Exploring a minibinder against a Carnobacterium DUF1697 protein

The target is a DUF1697 domain-containing protein from Carnobacterium, or possibly one domain of it.

Target sequence: MESYVVLLRGINVGKNHLLAMSDLKKLLESLNFTQVTTYIRSGNVVMVGKKMDTVALAQEIQLKLSQLAGFLIPIVIYTGSEFKEIVEKNLSIASRLRDDQQLILAYQQEEIVDIEALTLSNDVESGWIVKKAVCMQITGPQLESKLLKDYQKLFKQNDWTLRNWNTSLKLVELIKALDTR

The starting binder, a helical design of 73 residues and the initial lead: QKKKELEKQILQEALTDFSNGGKESYVELYKEGGKKALLEFFKKSLSDIDPDDFDVDVVVNGFYDEAIKKEFQ

Predicted complex (target, then binder):
């Protein structure tokens, strides 16, 4: 058995694209996943299932979930071990953040990312890559971040989904509680 | 304190969603029904969370102040 993290994009934002977490859970259970746990409305899931290729799994779940919801829901799926490794590689940086700083991670399904387009660091904000994720240290209000604004252009084209640090840490906690035996 | 932490996490996720493609939809929602429409939407989209575990008004007020208000300045 294998643990998985599923990250949905573009649900429950404004008046459009509503999806109840209970309906998401029921769909995944109907596909023979177990220990399905959702976290907050943005569509964060941990679950247990048989070992499968995550690219193929993401395509299958995205199709079925989009059919259920009536609109396209892009998703990213990692194994629990890969997601945990990505997040935990940021623990040292996270421990040194000032009160006006935070980490935001951009998760993607495929490995093809133009790394030179992602080197937009400055005196106050930095970006780097851990496996398939782009990690960002931003300063000040999130919606005023120049680095985040610059990366948003890339993220729309690459089907990335953003999660803040606290959500990423919570998902690692939930993965550690799963029983994959 | 657990309640305040959950409120902070919900707010930060909403701000992340706003910056990750949700801006136009939230701005349109506000134009149609103001802060009341935001409140109703947050209640509906958070209906799976126990209402005793967080104050939805605190979250909506924070979201208005940090995201929506600035779009109409």
């Amino acid at each position: 058995m294998e643990s998985y993290v599923v990250l949905l994009r573009g649900i429950n934002v404004g008046k459009n694209h509503l999806l109840a977490m209970s309906d998401l859970k029921k769909l995944l259970e109907s596909l023979n996943f177990t220990q399905v746990t959702t976290y907050i409305r943005s569509g964060n899931v941990v679950m247990v299932g048989k070992k499968m290729d995550t690219v193929a799994l993401a395509q299958e779940i995205q199709l079925k979930l989009s059919q259920l919801a009536g609109f396209l829901i892009p998703i990213v799926i990692y194994t629990g071990s890969e997601f945990k490794e990505i997040v935990e590689k940021n623990l040292s940086i996270a421990s040194r953040l000032r009160d006006d700083q935070q980490l935001i991670l951009a998760y993607q399904q495929e490995e093809i990312v133009d790394i030179e387009a992602l080197t937009l660091s400055n005196d106050v904000e930095s970006g780097w890559i851990v496996k398939k994720a782009v990690c960002m240290q931003i300063t000040g209000p999130q919606l005023e971040s120049k680095l985040l604004k610059d990366y948003q252009k890339l993220f729309k084209q690459n089907d990335w989904t953003l999660r803040n640090w606290n959500t990423s840490l919570k998902l690692v906690e939930l993965i550690k509680a799963l029983d994959t035996r | 304190q657990k309640k305040k932490e959950l409120e902070k996490q919900i707010l930060q996720e909403a701000l992340t969603d706003f910056s990750n493609g949700g801006k136009e939809s939230y701005v349109e929602l506000y134009k149609e029904g103001g802060k009341k429409a935001l409140l109703e939407f947050f209640k509906k989209s958070l209906s799976d969370i126990d209402p005793d575990d967080f104050d939805v008004d605190v979250v909506v007020n924070g979201f208005y102040d940090e995201a929506i208000k600035k779009e109409f300045q």

The site on the target takes in a loop from Arg9 to Ala20, the helical Met21 and Ser22, the stretch from Tyr39 to Asn44, a helix bearing Gln142 and Leu143, and the strand around Leu162. All structures and binding effects here are model predictions, and experiments might show otherwise. Mutated residues always belong to the binder, and each mutant is built from and compared with the current lead.

Which label fits alanine in place of Ser25, aspartate in place of Glu32 and valine in place of Ala67: beneficial, detrimental or neutral?

Prediction: Detrimental. In helix 2, Ala25 cannot make serine's hydrogen bonds to the backbone of target Val13 and Lys15, and the shorter Asp32 loses the salt bridge to that lysine. Val67, in helix 4, gains packing on target Leu143, apparently too little to compensate.

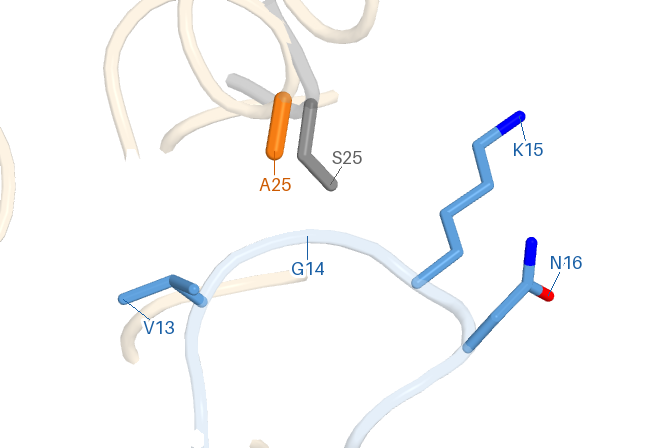
Alanine in place of Ser25 beside target Val13 to Asn16, with the old side chain gray, the new one orange and the target's residues blue. Throughout, dashed lines are the polar contacts of just the one model drawn; some don't hold up in repeat predictions, and the text doesn't count them.

Do tyrosine in place of Glu32, tyrosine in place of Phe42 and glycine in place of Lys70 make a weaker binder?

Prediction: Yes, weaker. The salt bridges from Glu32 to target Lys15 and from Lys70 to target Glu144 vanish with the charges. In helix 3, Tyr42 only grazes target Arg41, where phenylalanine rests against it. The blame cannot be divided among these changes.

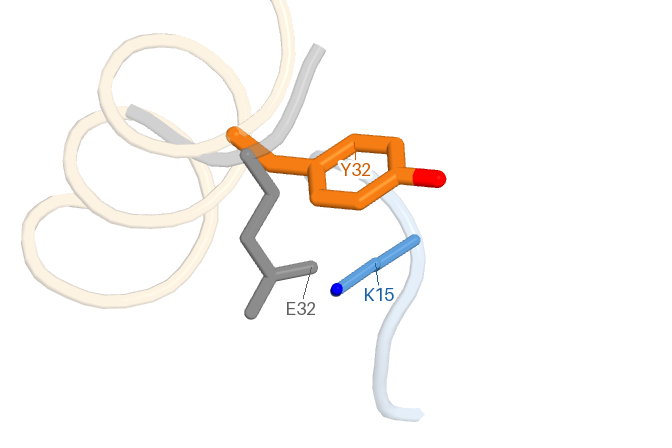
Tyrosine in place of Glu32, near target Lys15.

Do asparagine in place of Gln12, tyrosine in place of Ser19 and tyrosine in place of Gly22 favour binding or disfavour it?

Prediction: They disfavour it. Position 12 stays at the fringe, while Tyr19 adds packing on target Gln142 and Leu143, and Tyr22 on target Gly10 and Val13. Binder Ser45 loses its hydrogen bond to target Arg41, so the bulky rings may disturb the fit nearby.

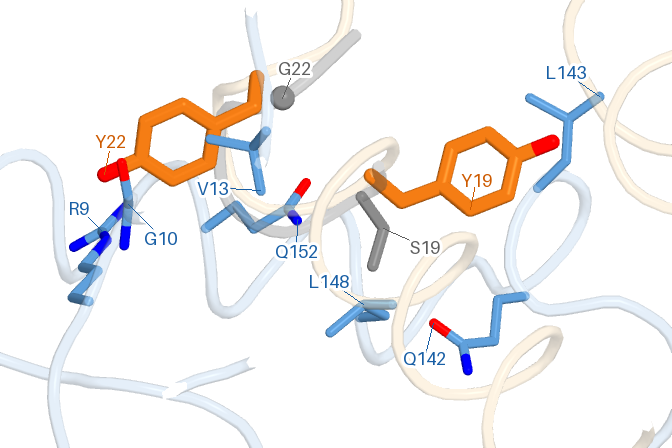
Tyrosines in place of Ser19 and Gly22, with target Gly10, Val13, Gln142 and Leu143.

With tyrosine in place of Ser25, phenylalanine in place of Tyr26 and methionine in place of Lys44, is the target bound more or less avidly?

Prediction: Less avidly, it seems, and the mutant cannot be placed reliably. In the current lead, Ser25 and Tyr26 lie against the target's Val13 loop, Tyr26 hydrogen-bonds to target Arg41, and Lys44 leans on target Leu18. A ring at position 25 might crowd the loop, but no mutation is tested alone.

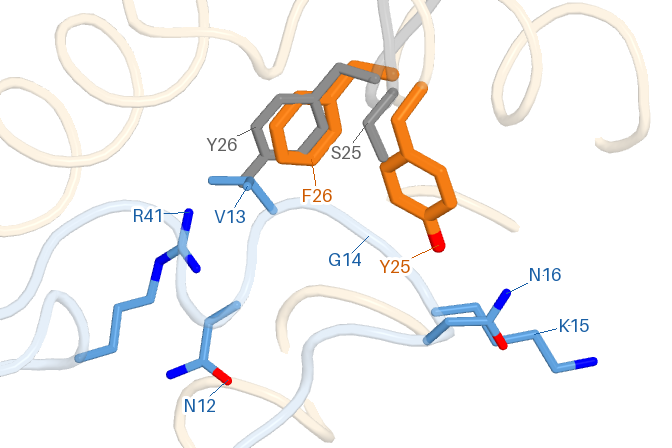
Tyrosine in place of Ser25 and phenylalanine in place of Tyr26, with target Asn12 to Asn16 and Arg41.

With aspartate in place of Ser25, does the mutant bind more tightly than the current lead?

Prediction: No, about as tightly. Aspartate gives up serine's bonds to the target backbone, but touches target Val13 and hydrogen-bonds to target His17. Some helix 2 packing on the loop is also lost. The exchange looks even, and Ser25 stays.

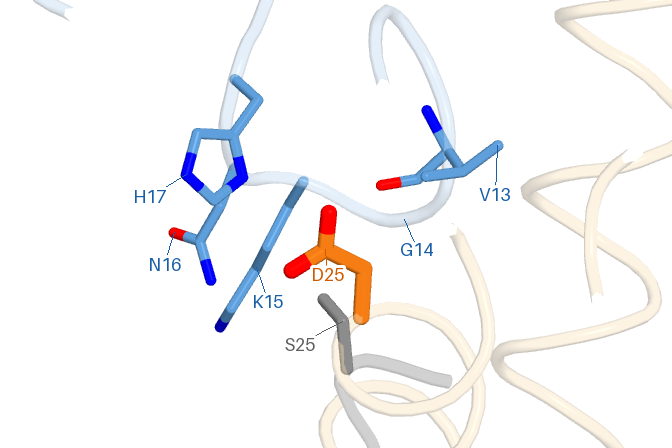
Aspartate in place of Ser25, with target Val13, Lys15 and His17.

Which way does binding move with leucine in place of Asp48?

Prediction: Downward, with no dependable binding arrangement. Asp48, in the loop after helix 3, accepts a hydrogen bond from the backbone of target Met21, where a helix begins. Leucine cannot do this, which probably removes an anchor.

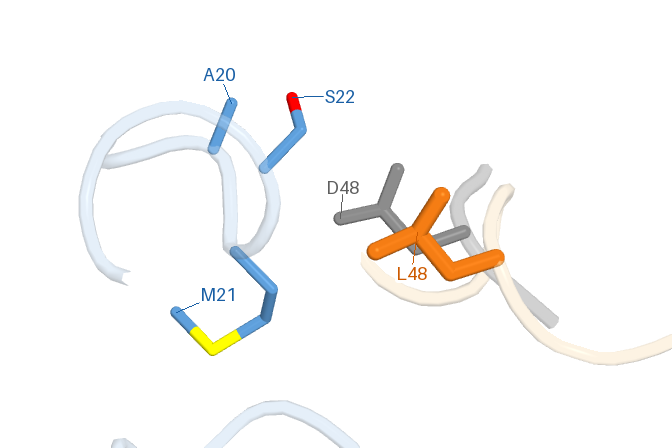
Leucine in place of Asp48, by target Ala20, Met21 and Ser22.

Is isoleucine in place of Tyr26 beneficial, detrimental or neutral?

Prediction: Strongly beneficial. Tyrosine lies against target Val13 and Gly14 and hydrogen-bonds to target Arg41, whereas isoleucine merely brushes Val13. Ser25 loses its bonds to the target backbone too. The gains come in helix 1, where Ile10 now meets target Ile40, Glu13 hydrogen-bonds to target Asn44, and Asp17 to target Ser42. Removing the ring may let that helix seat better. This mutant becomes the current lead.

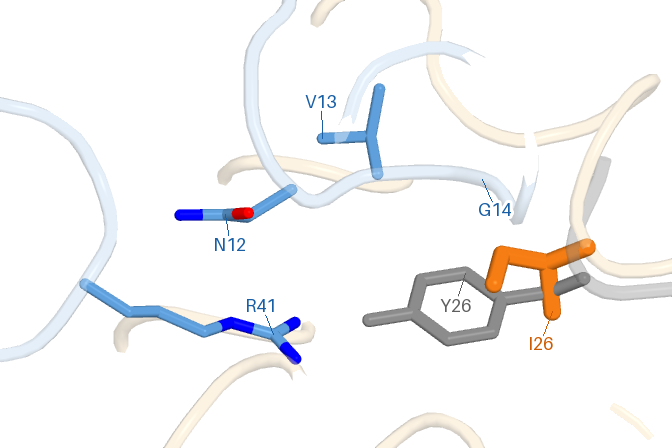
Isoleucine in place of Tyr26, with target Val13, Gly14 and Arg41.

Do methionine in place of Phe18, valine in place of Leu46 and aspartate in place of Glu66 weaken binding?

Prediction: Yes, greatly. Met18 still packs on target Leu143, and position 66 still hardly reaches it, but the shorter Val46 in helix 3 loses leucine's contact with target Arg41. The newly gained contacts of binder Ile10, Glu13 and Asp17 also disappear, suggesting that the combination unseats helix 1.

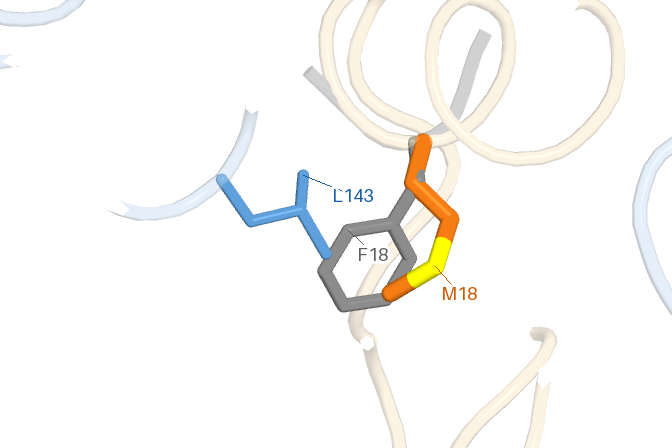
Methionine in place of Phe18, next to target Leu143.

Is binding favoured or disfavoured by isoleucine in place of Leu15, leucine in place of Ile26 and glutamate in place of Asp48?

Prediction: Disfavoured. Ile15 reaches target Gln142 as well as Leu143, Leu26 settles against target Val13, and Glu48 keeps hydrogen bonds to target Met21 and Ser22. Binder Glu13 loses its bond to target Thr167, but otherwise the contacts do little to explain the decline.

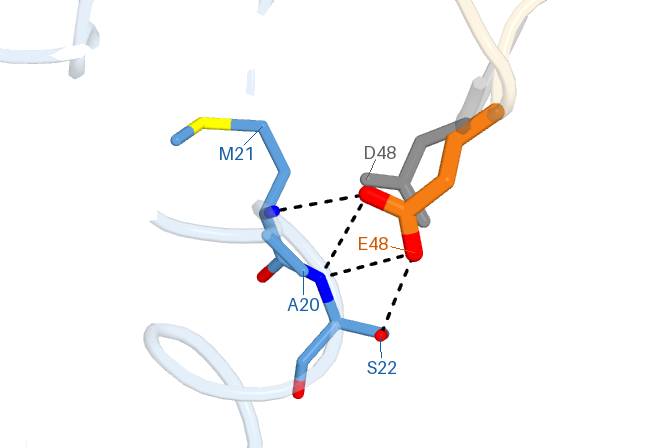
Glutamate in place of Asp48, with target Ala20, Met21 and Ser22.

With glutamine in place of Asp17, does the binder hold the target more or less avidly?

Prediction: Much less avidly, it seems. Asp17, in helix 1, touches target Val13 and hydrogen-bonds to target Ser42. The longer, neutral glutamine bonds to the backbone of target Leu162 instead, while binder Ile10 leaves target Ile40 and binder Glu13 loses target Asn44. A short acid probably suits this arginine-flanked spot better.

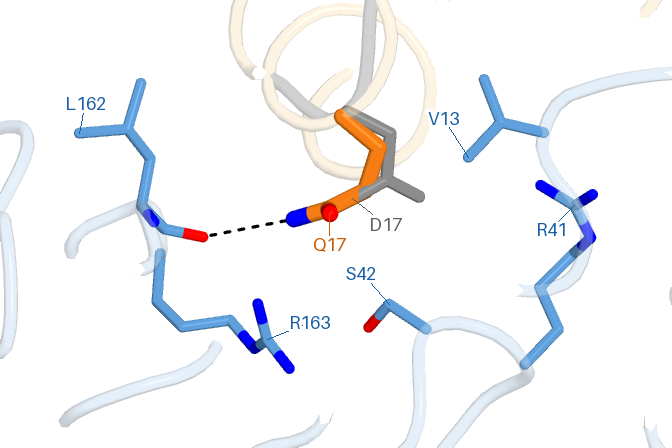
Glutamine in place of Asp17, among target Val13, Arg41, Ser42 and Leu162.

Does asparagine in place of Ile10 give tighter binding than the current lead?

Prediction: No, far looser, and the mutant's position on the target is uncertain. Ile10 makes a hydrophobic contact from helix 1 to target Ile40, for which a polar amide is presumably a poor substitute.

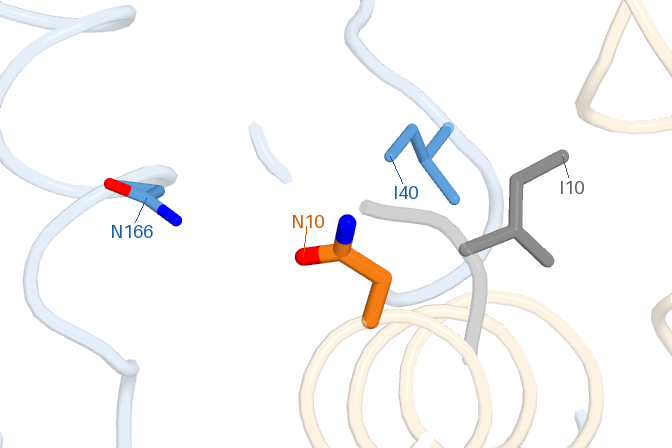
Asparagine in place of Ile10, laid onto the earlier design's pose, with target Ile40 and Asn166.

In which direction does aspartate in place of Glu32 move binding?

Prediction: Nowhere; it stays roughly flat. The shorter acid no longer reaches target Lys15, so that salt bridge seems to matter little in the current lead. Glu32 is kept.

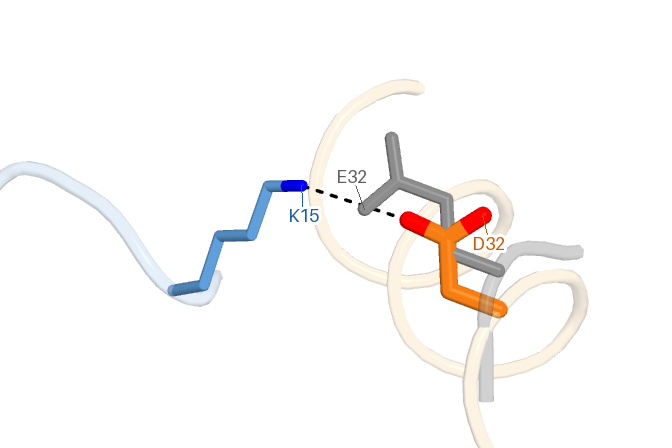
Aspartate in place of Glu32, near target Lys15.

Taken together, are arginine in place of Thr16, methionine in place of Lys44 and phenylalanine in place of Glu66 beneficial, detrimental or neutral?

Prediction: Strongly detrimental, with no trustworthy model of the complex. Thr16 hydrogen-bonds to target Gln142 and nestles against target Leu162 and Arg163, where a long, positive side chain may clash. However, Lys44 on target Leu18 and Glu66 near target Leu143 change too, so the cause remains open.

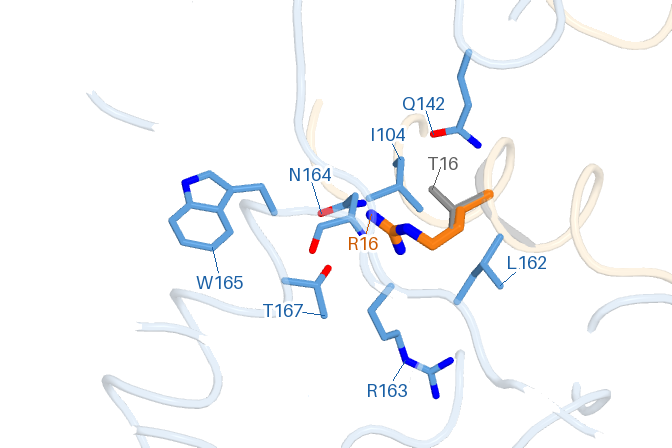
Arginine in place of Thr16, laid onto the earlier design's pose, with target Gln142, Leu162 and Arg163.

Does aspartate in place of Glu13 make a weaker binder?

Prediction: Yes, weaker. From helix 1, glutamate hydrogen-bonds to target Ser42, Asn44 and Thr167. Of these, aspartate keeps only Ser42. With the charge unchanged, reach is the likely problem.

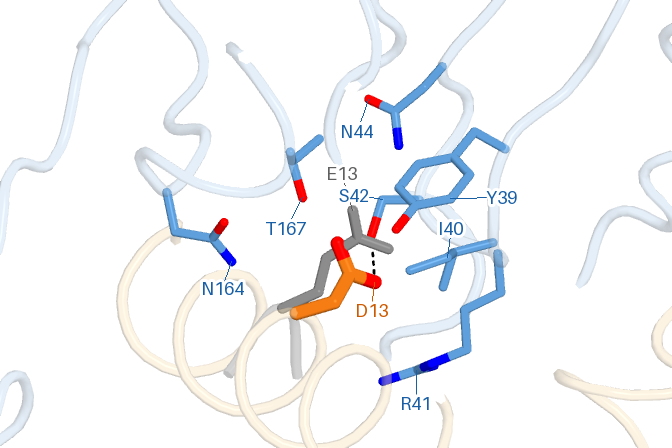
Aspartate in place of Glu13, with target Ile40, Ser42, Asn44 and Thr167.

Does asparagine in place of Gln12 favour binding or disfavour it?

Prediction: Neither, it seems. Both amides only skim target Asn164 from helix 1, so there is probably little to lose by shortening the side chain. The current lead is unchanged.

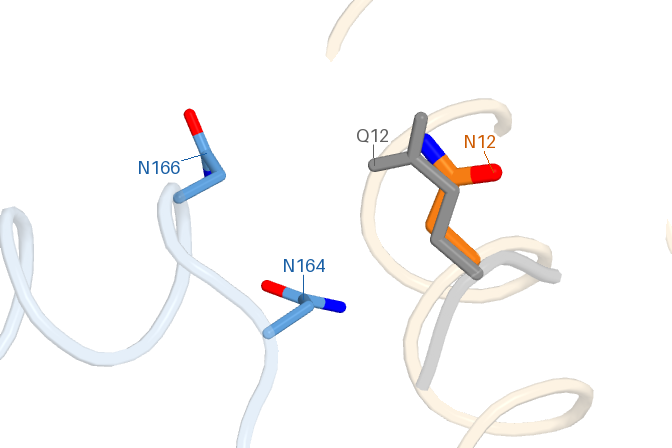
Asparagine in place of Gln12, near target Asn164 and Asn166.

With aspartate in place of Gln12, aspartate in place of Asn20 and proline in place of Ser25, is binding more or less avid?

Prediction: More avid, it seems. In the loop after helix 1, Asp20 keeps asparagine's bond to the backbone of target Leu162, hydrogen-bonds to target Thr161 and forms a salt bridge with target Arg9. Pro25 rests on target Val13, which serine only grazes, while Asp12 stays peripheral. Binder Glu13 trades target Thr167 for the backbone of target Arg41 and Ser42. The new charge pair is a plausible cause, though it is not isolated. All three mutations enter the current lead.

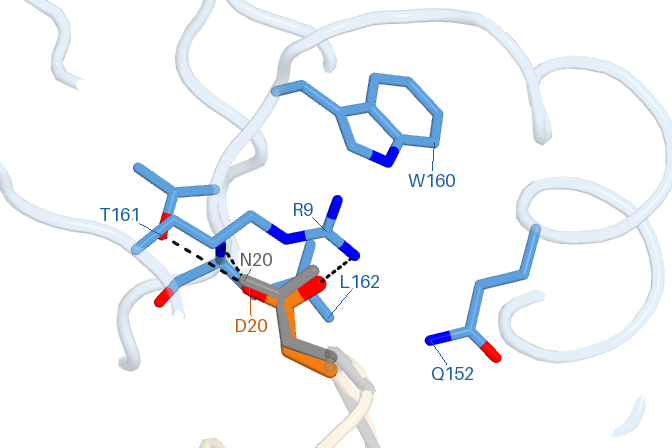
Aspartate in place of Asn20, with target Arg9, Thr161 and Leu162.

With aspartate in place of Ser47, does the mutant bind more tightly than the current lead?

Prediction: No, much less tightly. Ser47, in the loop after helix 3, has no lasting target contact, whereas aspartate hydrogen-bonds to target Met21 and Ser22. Yet binder Glu13 leaves target Asn44 and the backbone of Arg41 and Ser42 for target Arg163 and Thr167. The new attachment may pull the binder out of its preferred position.

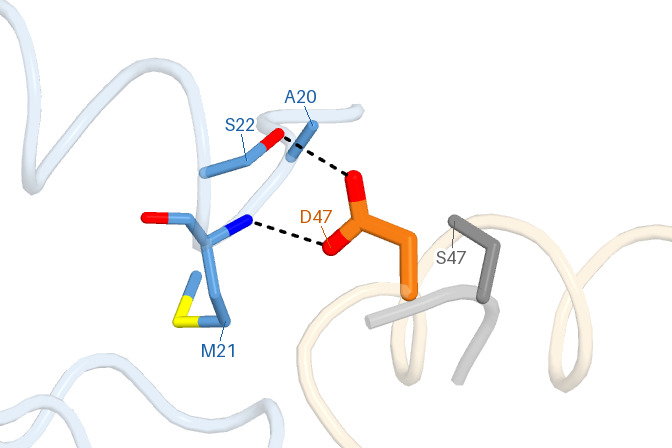
Aspartate in place of Ser47, by target Ala20, Met21 and Ser22.

Which way does binding move with threonine in place of Leu46, aspartate in place of Ser47 and asparagine in place of Asp48?

Prediction: Sharply downward. Thr46 still touches target Arg41, and Asp47 again bonds to target Met21 and Ser22, while Asn48 shifts its hydrogen bonds from those residues to target Thr38 and the Ile40 backbone. Packing on target Val13, Lys15 and Leu18 is lost elsewhere. Moving the acid along the loop evidently does not rescue Asp47.

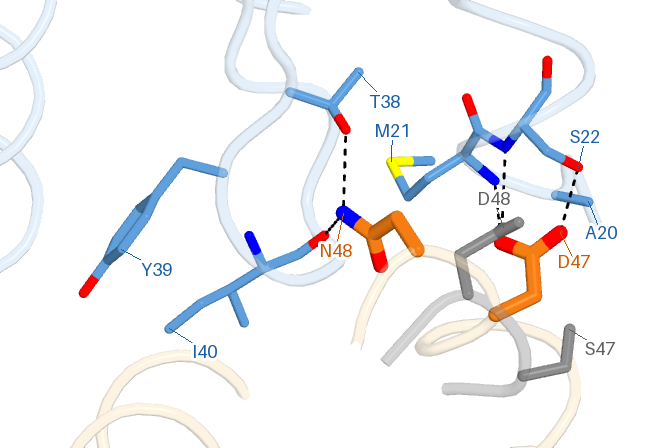
Asparagine in place of Asp48 and aspartate in place of Ser47, with target Met21, Ser22, Thr38 and Ile40.

The best design overall carries aspartate in place of Gln12, aspartate in place of Asn20, proline in place of Ser25 and isoleucine in place of Tyr26. It is predicted to bind far better than the starting design, through a confidently modelled interface.

Final sequence: QKKKELEKQILDEALTDFSDGGKEPIVELYKEGGKKALLEFFKKSLSDIDPDDFDVDVVVNGFYDEAIKKEFQ

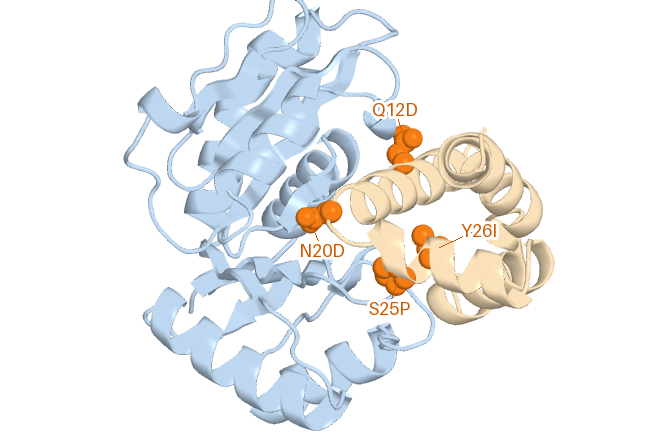
The whole final complex, with the target pale blue, the binder pale orange and the side chains that differ from the start as orange spheres.

Against this target, the predictions favour a well-seated helix 1: hydrophobic Ile10 on target Ile40, the long acid Glu13 reaching target Ser42 and Asn44, and the short acid Asp17 at target Ser42. They prefer isoleucine to tyrosine at position 26, and an acid at position 48 facing the backbone of target Met21. Asp20 beside target Arg9 and Pro25 on target Val13 are supported only jointly with Asp12. Binder Thr16 against target Leu162, Phe18 on target Leu143, and Phe41, Phe42 and Leu46 around target Arg41 fill out the interface, though none is tested singly.

Binder positions 12 and 32 appear tolerant of shortening. The predictions argue against asparagine at 10, a shorter acid at 13, glutamine at 17, aspartate at 47 and leucine at 48, and against adding local contacts at the expense of helix 1's fit around target Ile40 to Asn44.